# Side-chain swaps in a minibinder against a DUF7508 protein

The target is a DUF7508 domain-containing protein from the TACK group.

Target sequence: MLNRDNTWSDWLDFNEETISKIPQSAGVYMMHASMKILFIGGSENIKKSIQEKEKEPCISKATRVRYMQTGSYEQVSEDLIKDYQDRHEGNIPQCMSVG

Starting binder sequence: SKLTEEQIKEIAEKYKRSIRELVQEAAKNGGKLDPNFDPSILEGEGLNKSDKKLLKKFFKKMIRRLAKELGAKNIKESFIEAMLSKIN

A model of the two together, with the target as the first chain:
Amino acid sequence: MLNRDNTWSDWLDFNEETISKIPQSAGVYMMHASMKILFIGGSENIKKSIQEKEKEPCISKATRVRYMQTGSYEQVSEDLIKDYQDRHEGNIPQCMSVG
Amino acid sequence: SKLTEEQIKEIAEKYKRSIRELVQEAAKNGGKLDPNFDPSILEGEGLNKSDKKLLKKFFKKMIRRLAKELGAKNIKESFIEAMLSKIN
């Protein structure tokens, strides 16, 4: 599974096999289920961040994950959250407010 | 991009599990579309306007079948129209 900087991966099944292939790099990611974006995150190590987040009860319900490698992960994640809020009357993704 | 009808059907089937979950949740909530519904997840599929029109037809048929299979009598055409209207 190869992903280039500033390019989204496909929506991938949210399971241990997929997570094992995620690069240990800076970037952003999203978790998805039920035609909803549940969580938007950014980290200097997205693999480790995703591994930690998958253990949270709300996020563990996700069925798909998508990531983008980027060194600008703080700004990119902030922009993604703002974009979500623009589409959802100012609300943040549901799994971000519970933990 | 040039997608065939069969390729668009395959894309629709890719989201069948997510659509089933959406319908199940709506059935438990008076047949109402979840306000967190977000079709932007489709943006990575490379769909033009005519592809999206066809995709909407596949989703419409899929939702009708799923509602019938689930016995969800409160999933009305208005739910389907509300959901599809958000796919631009």
């Amino acid at each position: 599974m190869l992903n280039r900087d500033n390019t989204w991966s496909d929506w991938l099944d949210f399971n241990e096999e997929t997570i094992s292939k995620i690069p240990q790099s800076a970037g952003v990611y999203m978790m998805h289920a039920s035609m909803k974006i549940l969580f938007i995150g950014g980290s200097e190590n997205i693999k480790k961040s995703i591994q930690e987040k998958e253990k949270e009860p709300c996020i563990s319900k996700a069925t798909r994950v998508r990531y983008m490698q980027t060194g600008s992960y703080e700004q990119v994640s902030e922009d993604l959250i703002k974009d979500y809020q623009d589409r959802h009357e100012g609300n943040i993704p549901q799994c971000m407010s519970v933990g | 991009s040039k997608l065939t009808e069969e390729q668009i059907k395959e894309i629709a089937e890719k989201y069948k599990r997510s659509i089933r979950e959406l319908v199940q949740e709506a059935a438990k909530n008076g047949g109402k579309l979840d306000p967190n519904f977000d079709p932007s997840i489709l943006e990575g599929e490379g769909l033009n306007k005519s592809d999206k029109k066809l995709l909407k037809k596949f989703f419409k048929k899929m939702i009708r079948r799923l509602a019938k299979e689930l016995g969800a009598k409160n999933i009305k055409e208005s739910f389907i129209e509300a959901m599809l209207s958000k796919i631009n």

All structures and binding outcomes here are computational predictions, and none has been measured.

## The first helix beside target M35

The first template, or best design so far, is the starting binder, whose Y15 rests against target M35. Does Y15L weaken or strengthen predicted binding?

Result: Neither; it's steady, and the template stays. L15 still meets M35, so a smaller hydrophobic side chain seems sufficient for that contact.

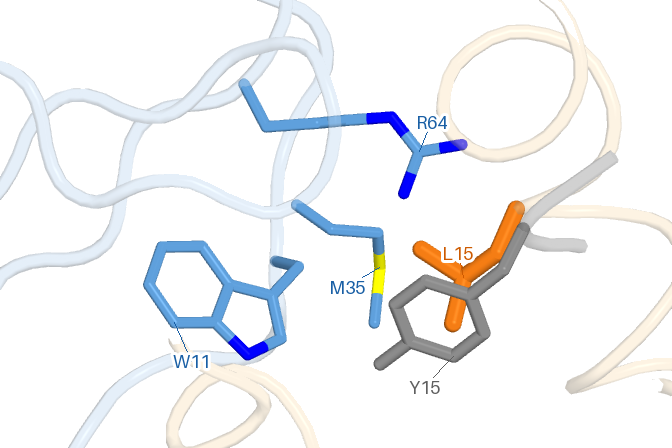
Y15L with target W11, M35 and R64, showing the old side chain in gray, the new one in orange and target residues in blue. The close-ups each come from a single predicted structure, whose polar contacts are dashed; some don't hold up in repeat predictions, and the text doesn't count them.

Binder S18 lies against target S34 and M35. If we introduce S18W, does predicted binding go down?

Result: No, it holds steady, and the swap is not kept. W18 reaches target W11, H32, M35 and R64. Binder R17 gains a salt bridge to target D13, while binder E21 trades a hydrogen bond to target S34 for links to T63 and R64. There is evidently room for a large ring, though the added contacts bring no clear benefit.

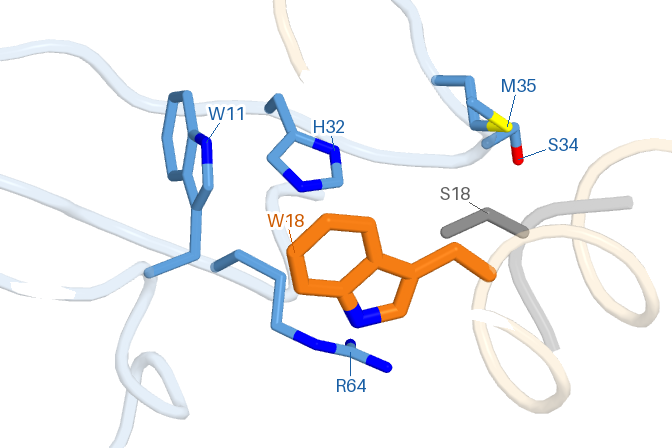
S18W with target W11, H32, S34, M35 and R64.

## The loop near target H88

In the binder's loop, D38 makes a backbone-to-backbone hydrogen bond with target M35, touches I37, forms a salt bridge with R87 and hydrogen-bonds to H88. If D38P were the only difference from the template, would predicted binding remain the same?

Result: No, it would decrease. P38 sits against target M35, K36, I37 and Y84 without those polar links. Proline has neither a charge nor a backbone NH, and it may also constrain the loop unfavorably.

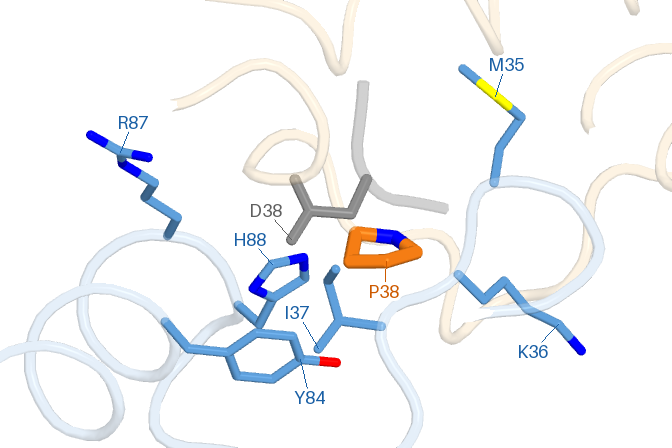
D38P with target M35, K36, I37, Y84, R87 and H88.

The template still has D38, with its polar links to target M35, R87 and H88. Does D38W cost us anything in predicted binding?

Result: No, it gains, and this variant becomes the template. W38 gives up those links and leans on M35, so hydrophobic contact may be worth more here. Binder R17 and E21 pick up target D13 and T63 respectively, but they also do so with D38P, making that an unlikely explanation on its own.

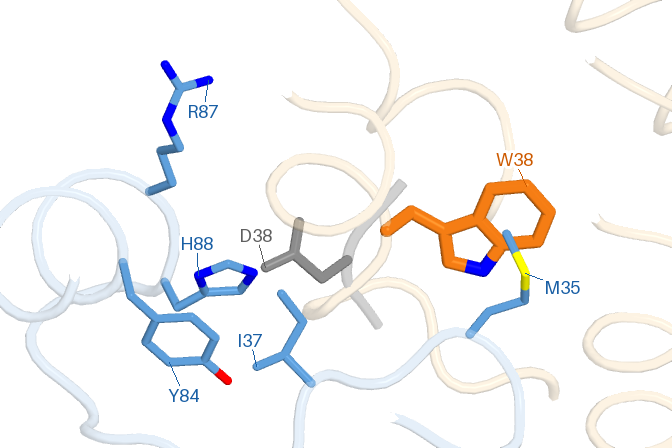
D38W with target M35, I37, Y84, R87 and H88.

In this template, the backbone of binder N36 hydrogen-bonds to target H88. Can the N36K variant be expected to out-bind the template?

Result: No, it is predicted to fall short. The lysine only grazes target H88, E89 and N91, and binder D34 loses its salt bridge to target K36. The loop probably sits less well, despite new contacts from binder S18 to target H32 and binder F59 to target M35.

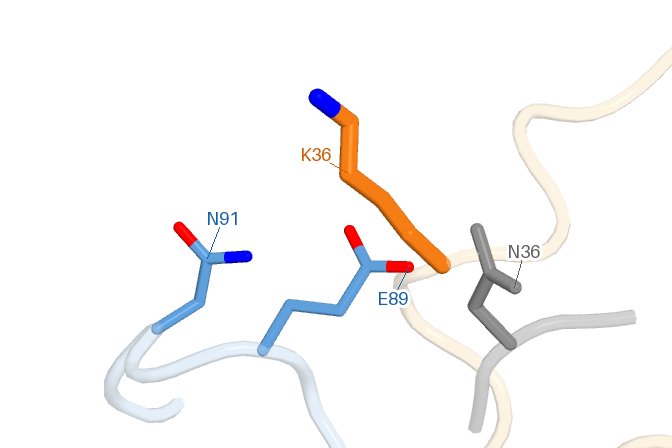
N36K with target E89 and N91.

## Helix and loop around target S34 and M35

On the binder's first helix, E21 hydrogen-bonds to target T63 and the S34 backbone, and forms a salt bridge with R64. Does E21Q weaken or strengthen modelled binding?

Result: It weakens it greatly. The variant cannot be placed reliably on the target, so its contacts are unknown. Glutamine is similar in size but neutral, which suggests that the charge matters.

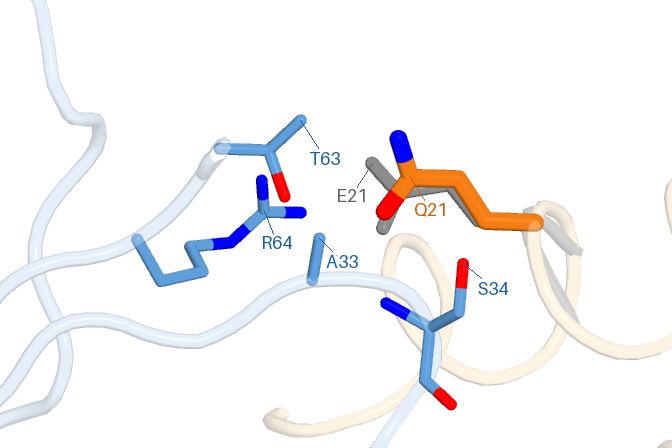
E21Q laid onto the template's pose, with target A33, S34, T63 and R64.

Back in the loop, binder F37 now rests against target Y84 and H88. If we introduce F37W, does predicted binding go down?

Result: No, it goes up, and the template now carries F37W+D38W. W37 settles against target M35, and binder S18 gains contact with target H32. The larger ring may cover the hydrophobic methionine more effectively.

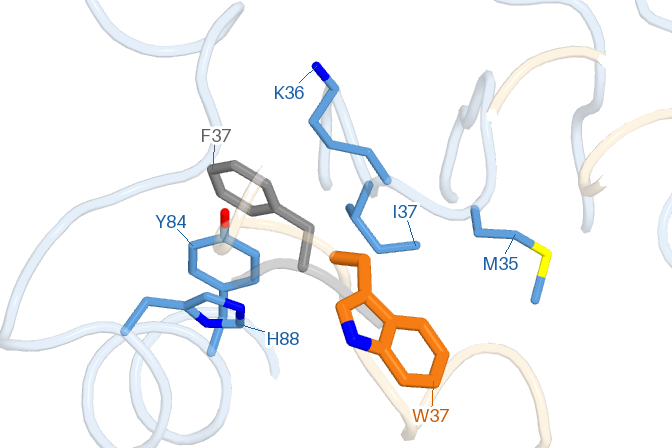
F37W with target M35, K36, I37, Y84 and H88.

With W37 beside it, binder W38 lies against target H88. If the reversal W38D were the only difference from the template, would predicted binding remain the same?

Result: No, it would decrease sharply. D38 recovers its original contacts with target M35, I37, R87 and H88, but the binder shifts. Its K14, Y15 and R17 lose contact with target D10, W11 and D13 respectively. Good local bonds may thus come at the expense of how the first helix sits.

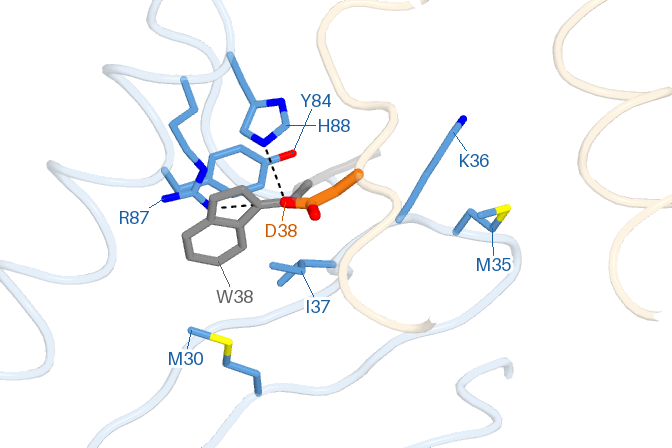
W38D with target M30, M35, K36, I37, Y84, R87 and H88.

## The first helix near target R64 and W11

In the F37W+D38W template, binder E21 retains its hydrogen bonds to target S34 and T63 and its salt bridge to R64. Does E21Q cost us anything in this setting?

Result: Yes, a great deal of predicted binding is lost. Q21 keeps both hydrogen bonds but lacks the salt bridge. With shape and hydrogen bonding largely preserved, the missing negative charge is the likeliest cause.

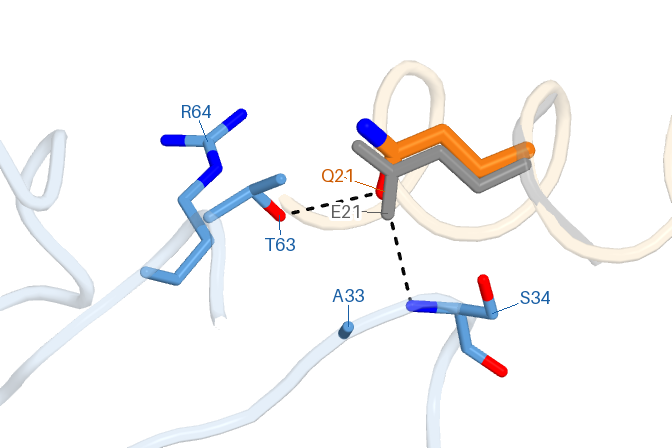
E21Q with target A33, S34, T63 and R64.

E21V puts a short, branched side chain where the binder's glutamate reaches target S34, T63 and R64. Can this variant be expected to out-bind the template?

Result: No, it falls far short in the prediction, and no dependable bound arrangement emerges. Valine's side chain offers neither charge nor hydrogen bonds, which probably suits this polar site poorly.

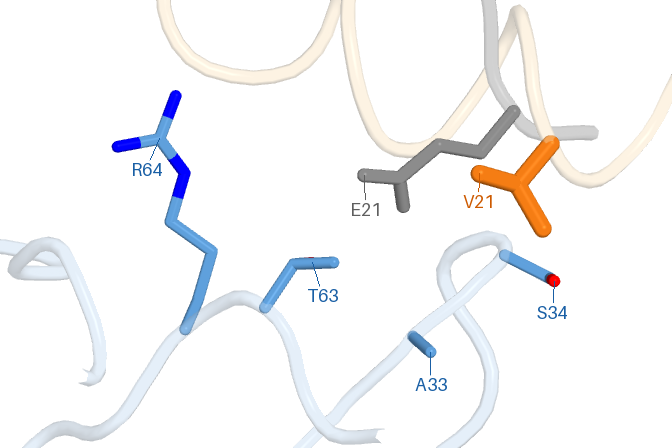
E21V with target A33, S34, T63 and R64.

Binder R17 forms a salt bridge with target D13 but also lies near the positive charge of target R64. If we introduce R17Q, does predicted binding go down?

Result: No, it holds steady, and the template keeps R17. Q17 touches R64 and has no bridge to D13. Losing an attraction and relieving a repulsion may roughly cancel.

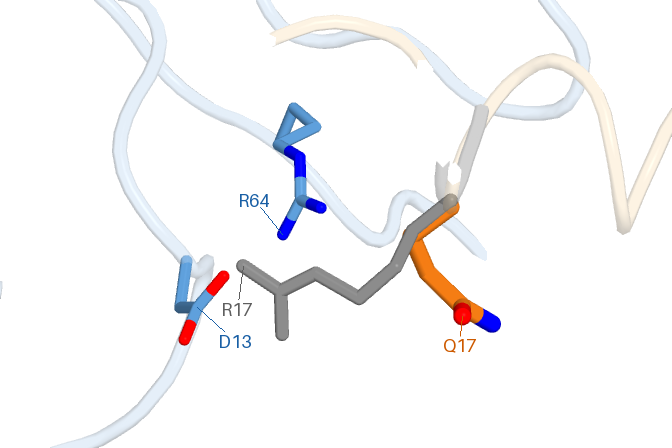
R17Q with target D13 and R64.

E21L replaces the binder's glutamate, linked to target S34, T63 and R64, with a hydrophobic residue of similar size. If this were the only difference from the template, would predicted binding remain the same?

Result: No, it would fall steeply, and the binder's position becomes uncertain. Leucine reaches farther than valine yet also fares badly, again pointing to chemistry more than size.

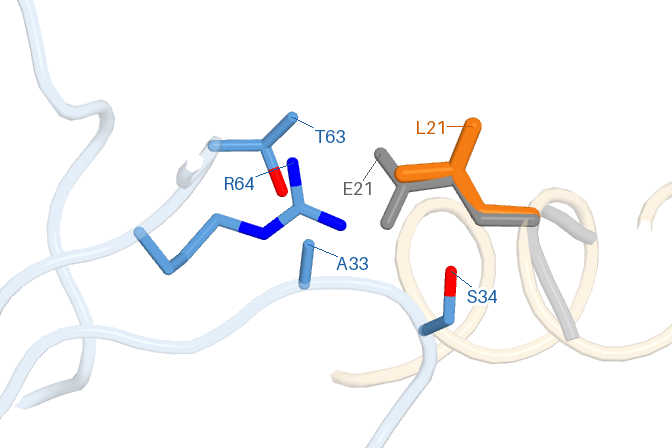
E21L laid onto the template's pose, with target A33, S34, T63 and R64.

Binder Y15 touches both target W11 and M35 in the present template. Does Y15I cost us anything in predicted binding?

Result: Yes, the loss is large. I15 keeps M35 but misses W11, and binder E25 loses its salt bridge to target K36. Isoleucine may lack the ring's reach, and its branch near the backbone suits a helix less well. The neutral Y15L swap comes from the starting design, where Y15 has no W11 contact to lose.

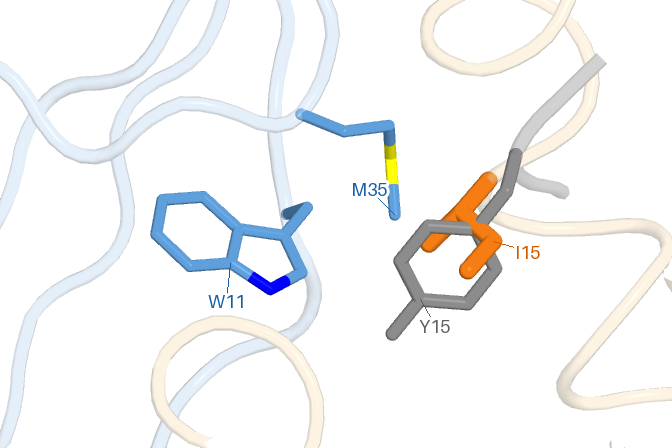
Y15I with target W11 and M35.

E21K reverses the charge of the binder residue that engages target S34, T63 and R64. Can this variant be expected to out-bind the template?

Result: No, it is predicted to fall far short. K21 merely rests against S34, and binder S18 no longer nestles against target H32. Lysine probably repels R64, consistent with the poor showing of every variant that removes this negative charge.

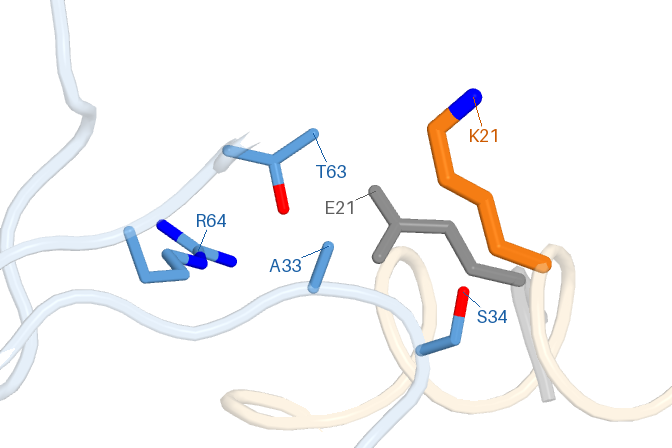
E21K with target A33, S34, T63 and R64.

## The first helix along target H32 to K36

Binder E25 hydrogen-bonds to target S34 and forms a salt bridge with target K36. Does E25D weaken or strengthen predicted binding?

Result: Neither; it's steady, and E25 stays in the template. The shorter D25 keeps the hydrogen bond without the bridge. That bridge therefore seems dispensable, at least while this position remains acidic.

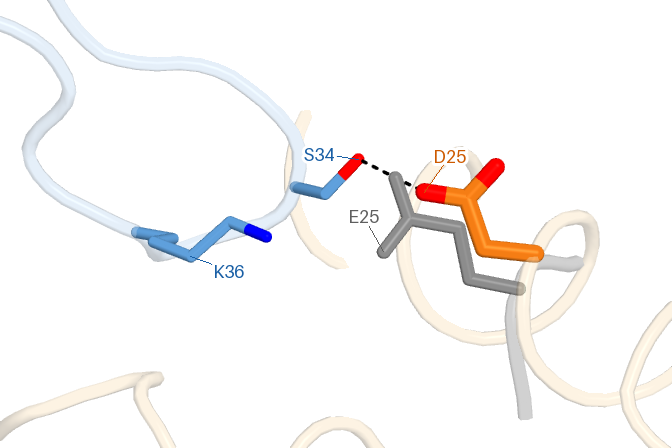
E25D with target S34 and K36.

Binder S18 now hydrogen-bonds to target H32 and fits against both H32 and M35. If we introduce S18P, does predicted binding go down?

Result: Yes, it drops sharply. P18 touches both residues without the hydrogen bond, and the bridge from binder E25 to target K36 disappears. Since the starting design tolerates tryptophan here, proline's tendency to distort a helix is a likelier cause than the lost hydroxyl alone.

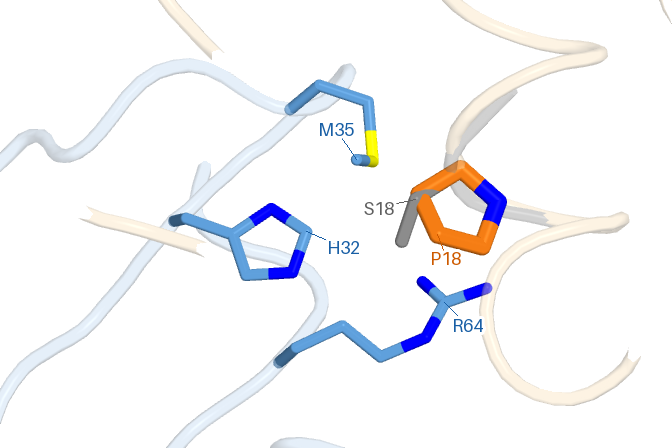
S18P with target H32, M35 and R64.

E25K puts a positive charge where the binder's glutamate engages target S34 and K36. If this were the only difference from the template, would predicted binding remain the same?

Result: No, it would decrease greatly, leaving no trustworthy model of the complex. Because E25D loses the salt bridge harmlessly, repulsion from target K36, perhaps with loss of the S34 hydrogen bond, is the more plausible reason.

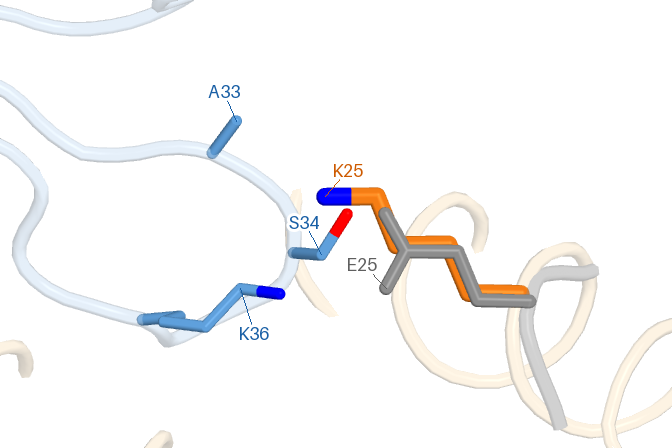
E25K laid onto the template's pose, with target A33, S34 and K36.

Binder L22 is tucked against target S34 and M35. Does L22I cost us anything in predicted binding?

Result: Yes, it costs a great deal. I22 touches the same residues, but binder S18 loses its contacts with target H32, and binder E25 its bridge to target K36. The contacts at position 22 do not explain the drop; the different branching may nudge the helix out of place.

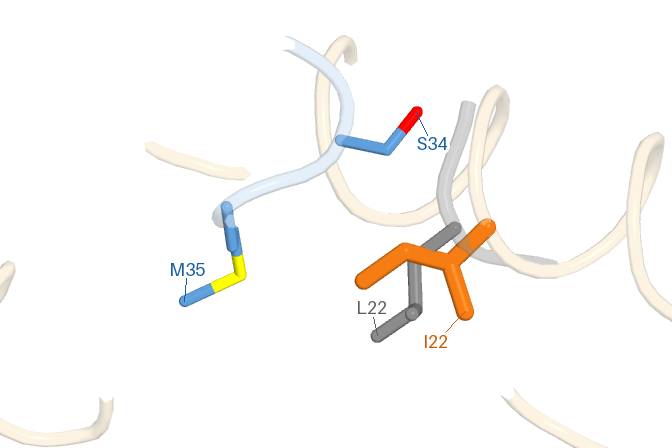
L22I with target S34 and M35.

## The second helix

Binder F58, on the second helix, has no consistent contact with the target. Does F58Y cost us anything in predicted binding?

Result: No cost; predicted binding holds, and the template is unchanged. Y58 makes no lasting target contact either, so its added hydroxyl probably has little to act on.

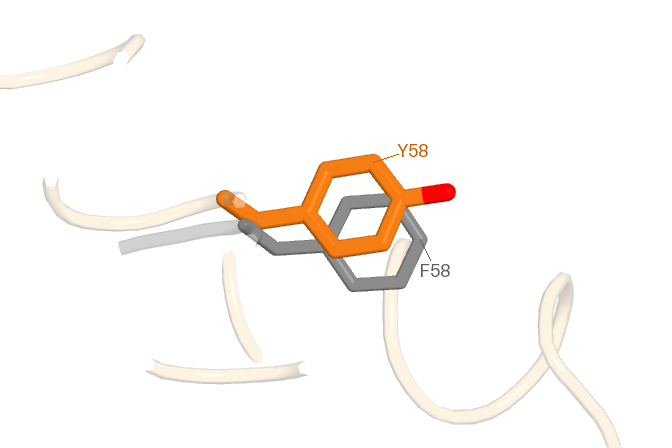
F58Y, with no target residue close enough to be drawn.

## The whole interface

The best design overall carries F37W+D38W. It is predicted to bind better than the starting design, and its interface is modelled with confidence.

Final binder sequence: SKLTEEQIKEIAEKYKRSIRELVQEAAKNGGKLDPNWWPSILEGEGLNKSDKKLLKKFFKKMIRRLAKELGAKNIKESFIEAMLSKIN

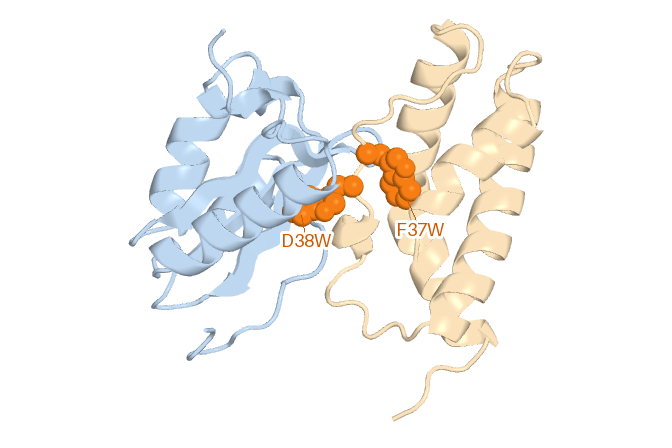
The final complex, with the target in pale blue, the binder in pale orange and the F37W+D38W side chains as orange spheres.

The predictions favor a hydrophobic cover over target M35, supplied by binder Y15, I19, L22, W37 and I41, although I19 and I41 are untested by swaps. In the loop they favor tryptophan at both 37 and 38, against target M35 and H88 respectively. Aspartate or proline at 38 and lysine at 36 do less well.

On the first helix, the clearest predicted preference is for glutamate at 21, facing target R64, T63 and S34. Neutral, hydrophobic and positive replacements all fare far worse. Position 25, near target S34 and K36, accepts either acidic residue but not lysine. Once both loop tryptophans are present, the predictions favor keeping Y15 and L22 over isoleucine, and avoiding proline at 18. They leave more freedom at binder positions 17 and 58, where glutamine and tyrosine respectively make little difference.